Side-chain replacements in a nanobody directed at a Bacteroidota ATP-binding protein

The site on this ATP-binding protein from Bacteroidota posed a problem of mixed chemistry. Its helices presented leucine, isoleucine and valine side chains among acidic and basic ones, so a binder had to cover nonpolar surface while accommodating nearby charges. All structures and binding effects described here were computational predictions, not measurements.

Target sequence: MNYSYKIPCRKEKLRDIRGFVKEVLNKHSISEIDVSTLVLAIDEVCANLIIHGHGCNPKDSIELEIKVAGDLRVEFNIIDSVDMFDISAYKEPKIEDVVRKQRKGGIGLILVKRIMDDIQIIKESKKNICRLTKKVELR

Starting nanobody (VHH) sequence: QVQLQESGGGLVQAGGSLRLSCAASGSTSNIKVMGWYRQAPGKQRELVAVIVNRYTVYADSVKGRFTISRDNAKNTVYLQMDSLRPEDTAVYYCNAYPEGSLYDGYWGQGTQVTVSS

Computed backbone of the complex, before any changes:
């Protein structure tokens, strides 16, 4: 089953992304722990794109696709027309870098890397896709 | 509307141990992420450890010496600090984040940890 939601790049729209992720995952009876953990991971990536990638420009937009496979694999595709930084190559920063990046969301990106089973950046003609995959448990 | 109360700080000799506690009270139902930061005099506040569900992250400087844990029934986070060094001397701050966001967090008042040579 495939689901899609497109939002303008405004911080207040992150609540809509969180609601969309919750709704989709709950529809598929995914465990409460996996739902809450994935909501946090997807919120962090979207917040980084909106704040650092688009500078909160409401004329820009991002799209989130969710694919739920029958083998309990959930695939998130965050689709954006600007260059994405490579989350899959993200390294744990030194302690000073962690403090500075915590003010910019850097601690949350470390958490995303720990949460997800796989993170890929896929570049296509005029868009970039951040693909995040996790195998989940049913409730 | 969340209050965080830290405890367990104090003076300890190098090589010693301390256990910090932080209890969350108030509107705690949406708190999913808890953690510890520290600030030494003249330095910026830095991450020590963070926990969400079964996932933990530690600063490199404390890996293998510090352990974060959480009692979800009590909304309390702990930091077990072993093999303490003088450079661990700092004010330690508890923080907590509501569901789905690392930008709208709550902070405690801090507890002093002093490690003597």
């Amino acid at each position: 089953m495939n689901y899609s939601y497109k939002i303008p790049c405004r911080k207040e729209k992150l609540r809509d992304i969180r609601g969309f992720v919750k709704e989709v995952l709950n529809k598929h009876s995914i465990s409460e722990i996996d739902v809450s953990t994935l909501v946090l991971a997807i919120d962090e990536v979207c917040a980084n794109l909106i704040i650092h990638g688009h500078g909160c420009n409401p004329k820009d937009s991002i799209e989130l696709e969710i694919k739920v496979a029958g083998d309990l694999r959930v695939e998130f595709n965050i689709i954006d027309s600007v260059d994405m930084f490579d989350i899959s190559a993200y390294k744990e920063p030194k302690i000073e870098d962690v403090v500075r990046k915590q003010r910019k969301g850097g601690i949350g990106l470390i958490l995303v890397k720990r949460i997800m089973d796989d993170i890929q950046i896929i570049k296509e003609s005029k868009k970039n896709i951040c693909r995040l995959t996790k195998k989940v448990e049913l409730r | 509307q969340v209050q965080l109360q830290e405890s367990g700080g104090g003076l300890v000799q190098a090589g010693g141990s301390l256990r910090l506690s932080c209890a969350a009270s108030g509107s705690t139902s949406n708190i999913k992420v808890m953690g510890w930061y520290r600030q030494a005099p003249g330095k910026q506040r830095e991450l020590v450890a963070v926990i969400v569900n079964r996932y933990t992250v530690y600063a490199d400087s404390v890996k293998g010496r510090f352990t974060i844990s959480r009692d979800n029934a009590k909304n309390t986070v702990y930091l077990q600090m072993d093999s303490l060094r003088p450079e661990d001397t700092a004010v330690y701050y508890c923080n907590a984040y509501p569901e789905g966001s690392l930008y709208d967090g709550y902070w405690g008042q801090g507890t002093q940890v002093t490690v003597s040579s």

Residues were numbered sequentially along each chain, not by an antibody scheme. Each candidate carried one replacement in the binder and was compared with the incumbent, the best design up to that point.

1. The replacement p.Val52Phe altered a CDR2 residue that had rested against target Leu111. Predicted affinity rose, and the candidate became the incumbent. Phe52 lay against target Thr37, Leu40 and Ile115, suggesting that the ring covered nonpolar surface beyond the reach of valine. Elsewhere, binder Glu46 left target Ile95, and binder Asp60 moved away from the like-charged target Glu92.

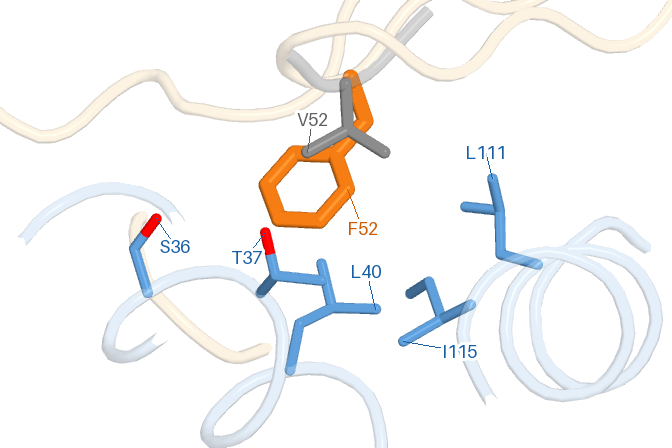
The p.Val52Phe replacement near target Thr37, Leu40, Leu111 and Ile115, with the old side chain gray, the new one orange and target residues blue. In every panel, a dashed line is a polar contact in that particular model; the description keeps to bonds found in a majority of the models.

2. In CDR2, p.Arg54Leu removed a positive charge that had sat close to target Lys134. Predicted binding was essentially unchanged, and Arg54 was retained. Leu54 found no stable partner, although binder Val57 gained contact with target Ile95. The apparent repulsion had probably cost little.

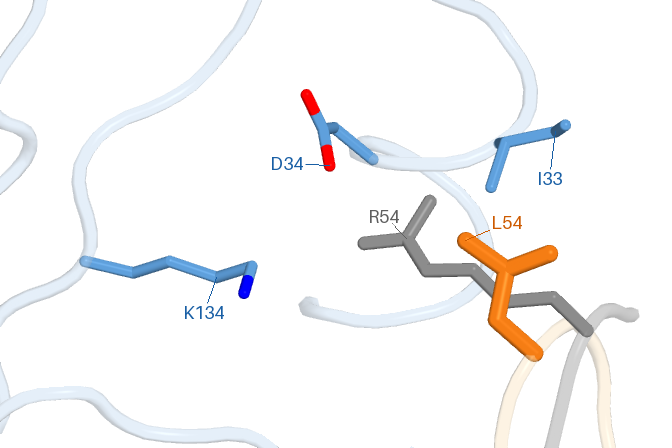
The p.Arg54Leu replacement with target Ile33, Asp34 and Lys134.

3. Tyr103 of CDR3 lay against target Ala47 and Ile51 in the incumbent and was exchanged in p.Tyr103Arg. Predicted affinity was higher, and the replacement was carried forward. Arg103 formed a salt bridge with target Asp43, while binder Val57 gained contact with target Ile95. The ion pair probably outweighed both the lost aromatic packing and the proximity of positively charged target Arg18.

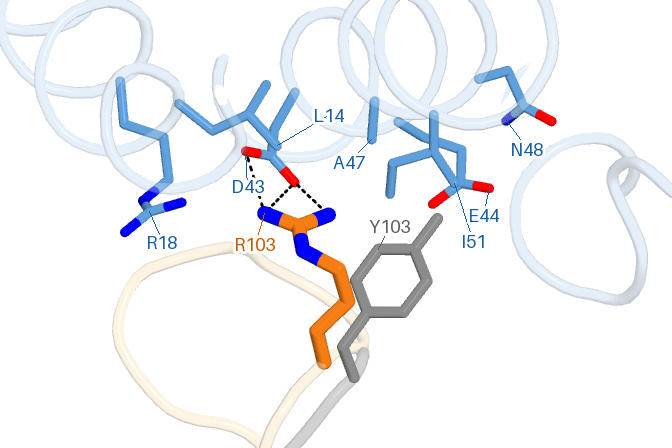
The p.Tyr103Arg replacement with target Arg18, Asp43, Ala47 and Ile51.

4. The replacement p.Gly100Phe added a ring in CDR3, where glycine had only grazed target Arg18, Val39, Leu40 and Asp43. The candidate was disfavored by the calculation. Phe100 met target Ser36 and Val39, and binder Glu46 reached target Glu96, but binder Val33 and Leu102 both lost target Leu40. The added bulk may have displaced neighboring packing.

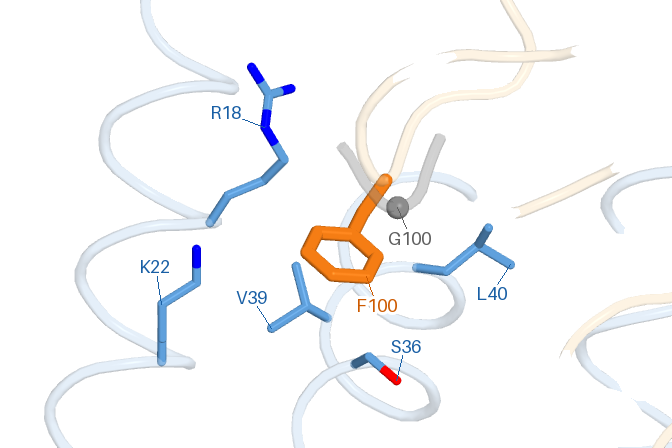
The p.Gly100Phe replacement with target Ser36, Val39 and Leu40.

5. With p.Gly100Met, the same lightly contacting glycine gave way to a flexible side chain. Predicted affinity fell, and glycine stayed. Met100 also lay against target Ser36 and Val39, with no losses elsewhere. The contacts did not explain the decline, though the loop may have benefited from the backbone freedom of glycine.

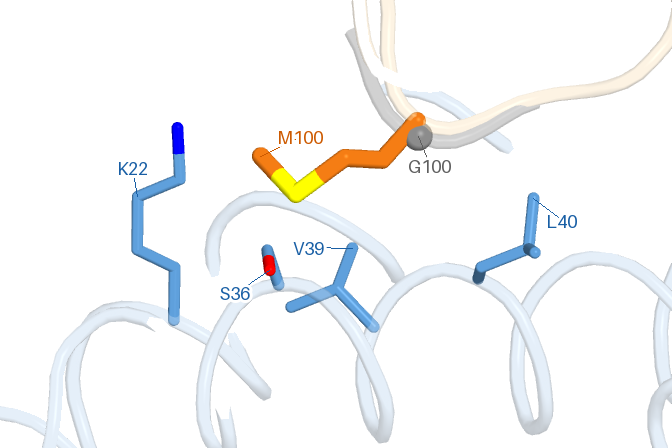
The p.Gly100Met replacement with target Lys22, Ser36, Val39 and Leu40.

6. In CDR2, p.Tyr55Asp put a carboxylate in place of a ring that had leaned on target Arg114 and Ile115. The candidate was expected to be a weaker binder and was set aside. Asp55 held no lasting contact despite the basic residues nearby; binder Val33 also left target Leu40, and binder Arg54 moved away from target Lys134. Aspartate was probably too short and polar to substitute for the ring.

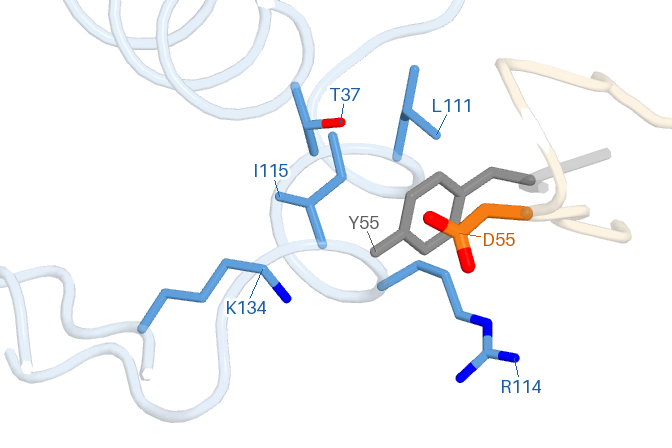
The p.Tyr55Asp replacement with target Arg114, Ile115 and Lys134.

7. The replacement p.Gly100Leu placed a branched side chain at the CDR3 position that had skimmed target Arg18, Val39, Leu40 and Asp43. Predicted binding was about the same, so the incumbent stood. Leu100 touched target Ser36 and Val39, while binder Val57 lost target Ile95. Phenylalanine, methionine and leucine had all reached this patch without a predicted gain, suggesting that it offered little reward. Why leucine was better tolerated was unclear.

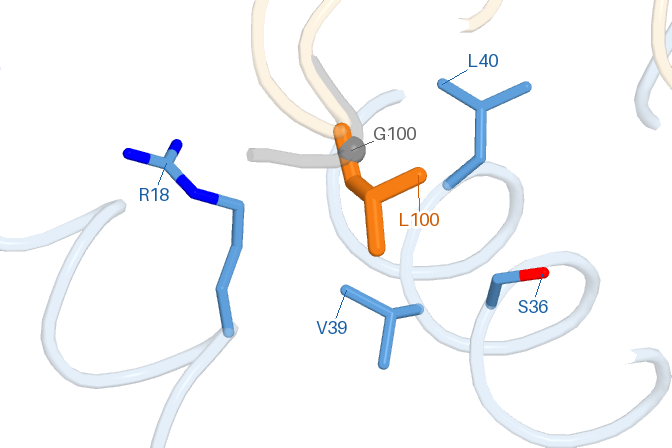
The p.Gly100Leu replacement with target Arg18, Ser36, Val39 and Leu40.

8. Thr56 of CDR2, altered in p.Thr56Ile, had made a backbone hydrogen bond to target Arg114. The calculation showed no clear preference, and threonine was kept. Ile56 preserved the bond and added no contact, as would be expected if this position contributed through its main chain.

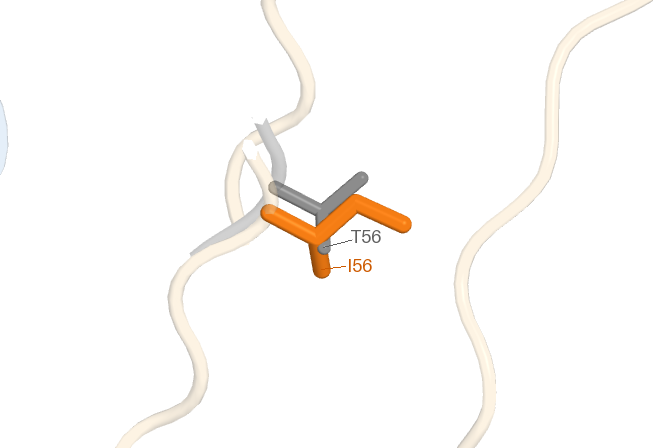
The p.Thr56Ile replacement, with no target residue close enough to be drawn.

9. The replacement p.Phe52Trp enlarged the CDR2 ring seated against target Thr37, Leu40 and Ile115. Predicted affinity was lower, and Phe52 remained. Trp52 kept Leu40 but traded Thr37 and Ile115 for Ser36. Binder Asn53 lost its hydrogen bond to target Thr37, binder Tyr55 left target Arg114, and binder Val33 left target Leu40. New contacts from binder Leu102 and Arg103, to target Leu111 and Ala47 respectively, evidently did not compensate. The indole appeared too large for a space that suited phenylalanine.

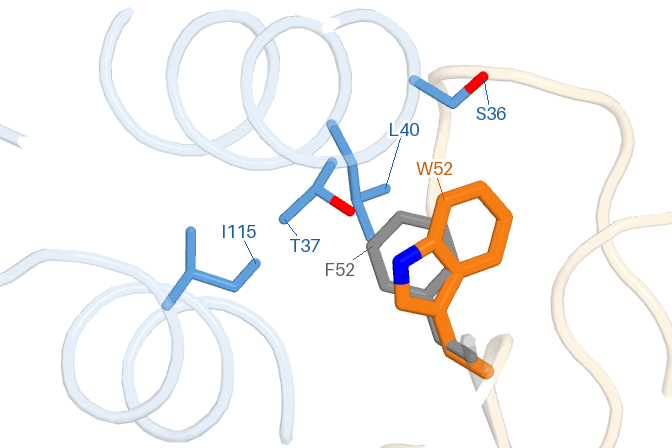
The p.Phe52Trp replacement with target Ser36, Thr37, Leu40 and Ile115.

10. In CDR3, p.Leu102Asn substituted an amide for a side chain that had rested on target Leu40. Predicted binding was reduced, and the candidate was dropped. Asn102 only brushed target Lys104. Binder Val33 and Phe52 gained target Leu111, but Val33 lost target Leu40 and binder Val57 lost target Ile95. Removal of the leucine-to-leucine contact was a likely cause.

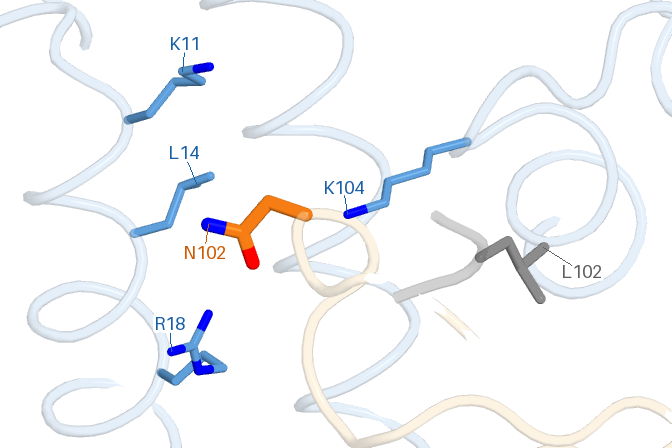
The p.Leu102Asn replacement with target Leu14, Arg18 and Lys104, the old binder being laid onto the new pose.

11. The replacement p.Lys32Gly removed a CDR1 side chain that had no steady target contact in the incumbent. Predicted affinity rose sharply, and this candidate became the incumbent. Gly32 likewise had no stable partner, and binder Val33 lost its packing against target Leu40, so the contacts did not account for the gain. Glycine may have allowed a more suitable loop conformation, or the lysine's bulk or charge may have been a burden.

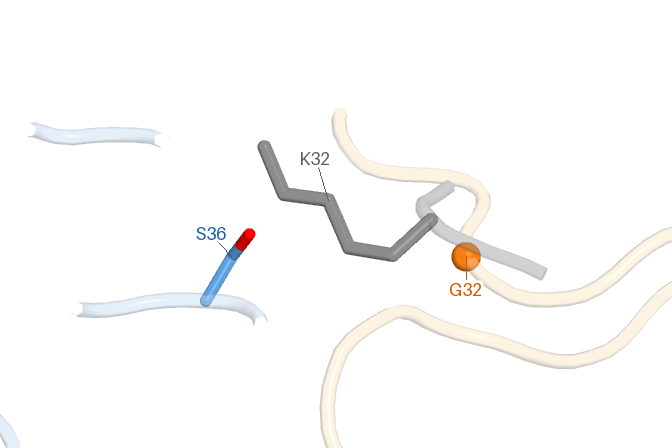
The p.Lys32Gly replacement with target Ser36.

12. The neighboring CDR1 residue, by then in only marginal contact with target Leu40 and Leu111, was changed in p.Val33Gln. Predicted affinity fell steeply, and valine was retained. Gln33 made glancing contact with target Ile107 and Leu111. So small a shift hardly explained the size of the effect, although an amide among nonpolar side chains could have lost hydration without gaining hydrogen bonds.

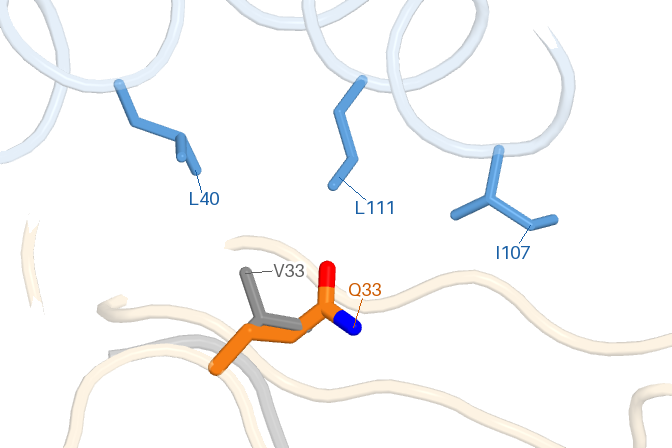
The p.Val33Gln replacement with target Leu40, Ile107 and Leu111.

13. At the end of CDR2, p.Ala59Leu lengthened a residue that had lightly touched target Ile95 and Glu96. Predicted binding was effectively unchanged, and alanine stayed. Leu59 made no persistent contact, while binder Tyr55 gained target Thr37. The extra carbons apparently found nothing to cover at this edge of the site.

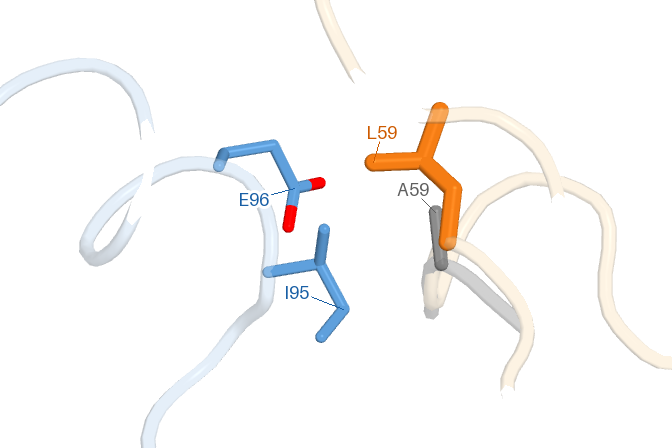
The p.Ala59Leu replacement with target Ile95 and Glu96.

14. With p.Leu102Tyr, an aromatic residue replaced the CDR3 leucine adjoining target Leu40. The candidate was expected to be a much weaker binder and was not kept. Tyr102 lay against target Ile107 and Gly108 instead. Binder Val33 regained target Leu40, and binder Lys63 approached the like-charged target Arg114. Both asparagine and tyrosine had given up Leu40, suggesting that this position needed aliphatic packing of the proper shape.

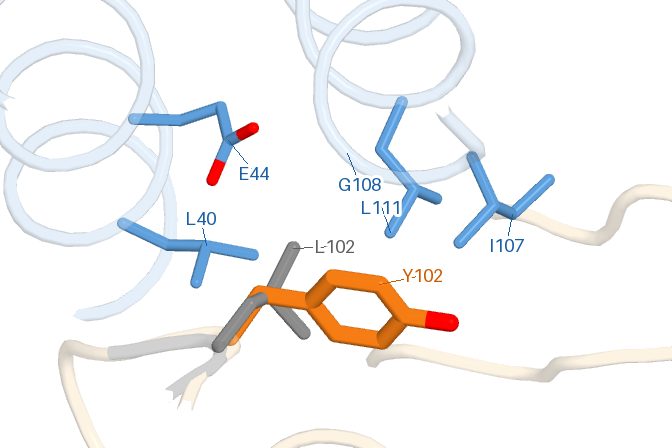
The p.Leu102Tyr replacement with target Leu40, Ile107 and Gly108.

15. The replacement p.Tyr55Phe removed the hydroxyl from a CDR2 residue that had contacted target Arg114 and Ile115 and hydrogen-bonded to target Lys134. Predicted affinity held roughly level, leaving the incumbent in place. Phe55 lost the hydrogen bond but kept Arg114 and Ile115 and added Thr37. Together with the aspartate result, this suggested that the ring mattered more than the hydroxyl.

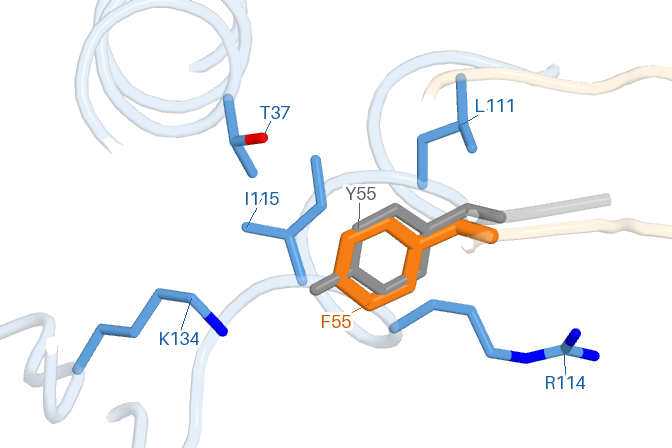
The p.Tyr55Phe replacement with target Thr37, Arg114, Ile115 and Lys134.

16. In CDR3, p.Arg103Ala truncated the side chain that had paired with target Asp43 near target Arg18. Predicted binding was reduced, and arginine was retained. Ala103 held no steady contact. Arginine had thus been preferred to both tyrosine and alanine, supporting the inference that its salt bridge was worth the nearby like charge.

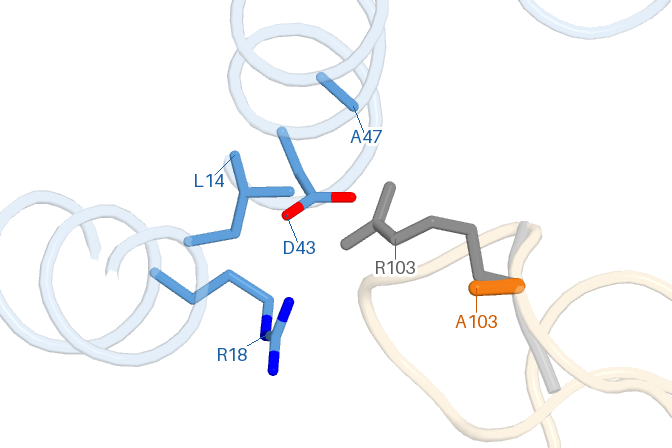
The p.Arg103Ala replacement with target Leu14, Arg18, Asp43 and Ala47.

The best design overall was candidate 11, which combined p.Val52Phe, p.Tyr103Arg and p.Lys32Gly. Its predicted affinity was far higher than that of the starting nanobody, and its interface was modelled with confidence.

Final sequence: QVQLQESGGGLVQAGGSLRLSCAASGSTSNIGVMGWYRQAPGKQRELVAVIFNRYTVYADSVKGRFTISRDNAKNTVYLQMDSLRPEDTAVYYCNAYPEGSLRDGYWGQGTQVTVSS

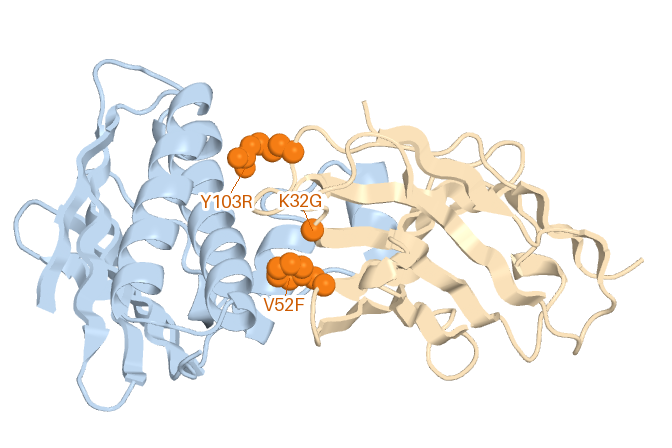
The final complex, with the target pale blue, the binder pale orange and side chains differing from the start shown as orange spheres.

The predictions favored a binder that covered the nonpolar helical surface with closely fitted side chains and paired a charge with target Asp43. In CDR2, this meant phenylalanine at position 52 against target Thr37, Leu40 and Ile115, and an aromatic ring at 55 against target Arg114 and Ile115. In CDR3, it meant leucine at 102 against target Leu40 and arginine at 103 for the salt bridge. In CDR1, glycine at 32 and valine at 33 were strongly preferred to the alternatives examined, for reasons the contacts left open.

The final model also placed binder Leu47, Val50 and Val57 around target Ile107, with Val57 extending to Ile95, Ile110 and Leu111, and showed binder Asn53 hydrogen-bonded to target Ser36 and Thr37. These positions were not varied, so their requirements remained untested.

Aliphatic replacements at binder positions 54, 56 and 59 brought no predicted benefit. The calculations argued against excess bulk at 52, phenylalanine or methionine at 100, glutamine at 33, aspartate at 55, and any of the tested changes that took position 102 away from target Leu40 or position 103 away from target Asp43.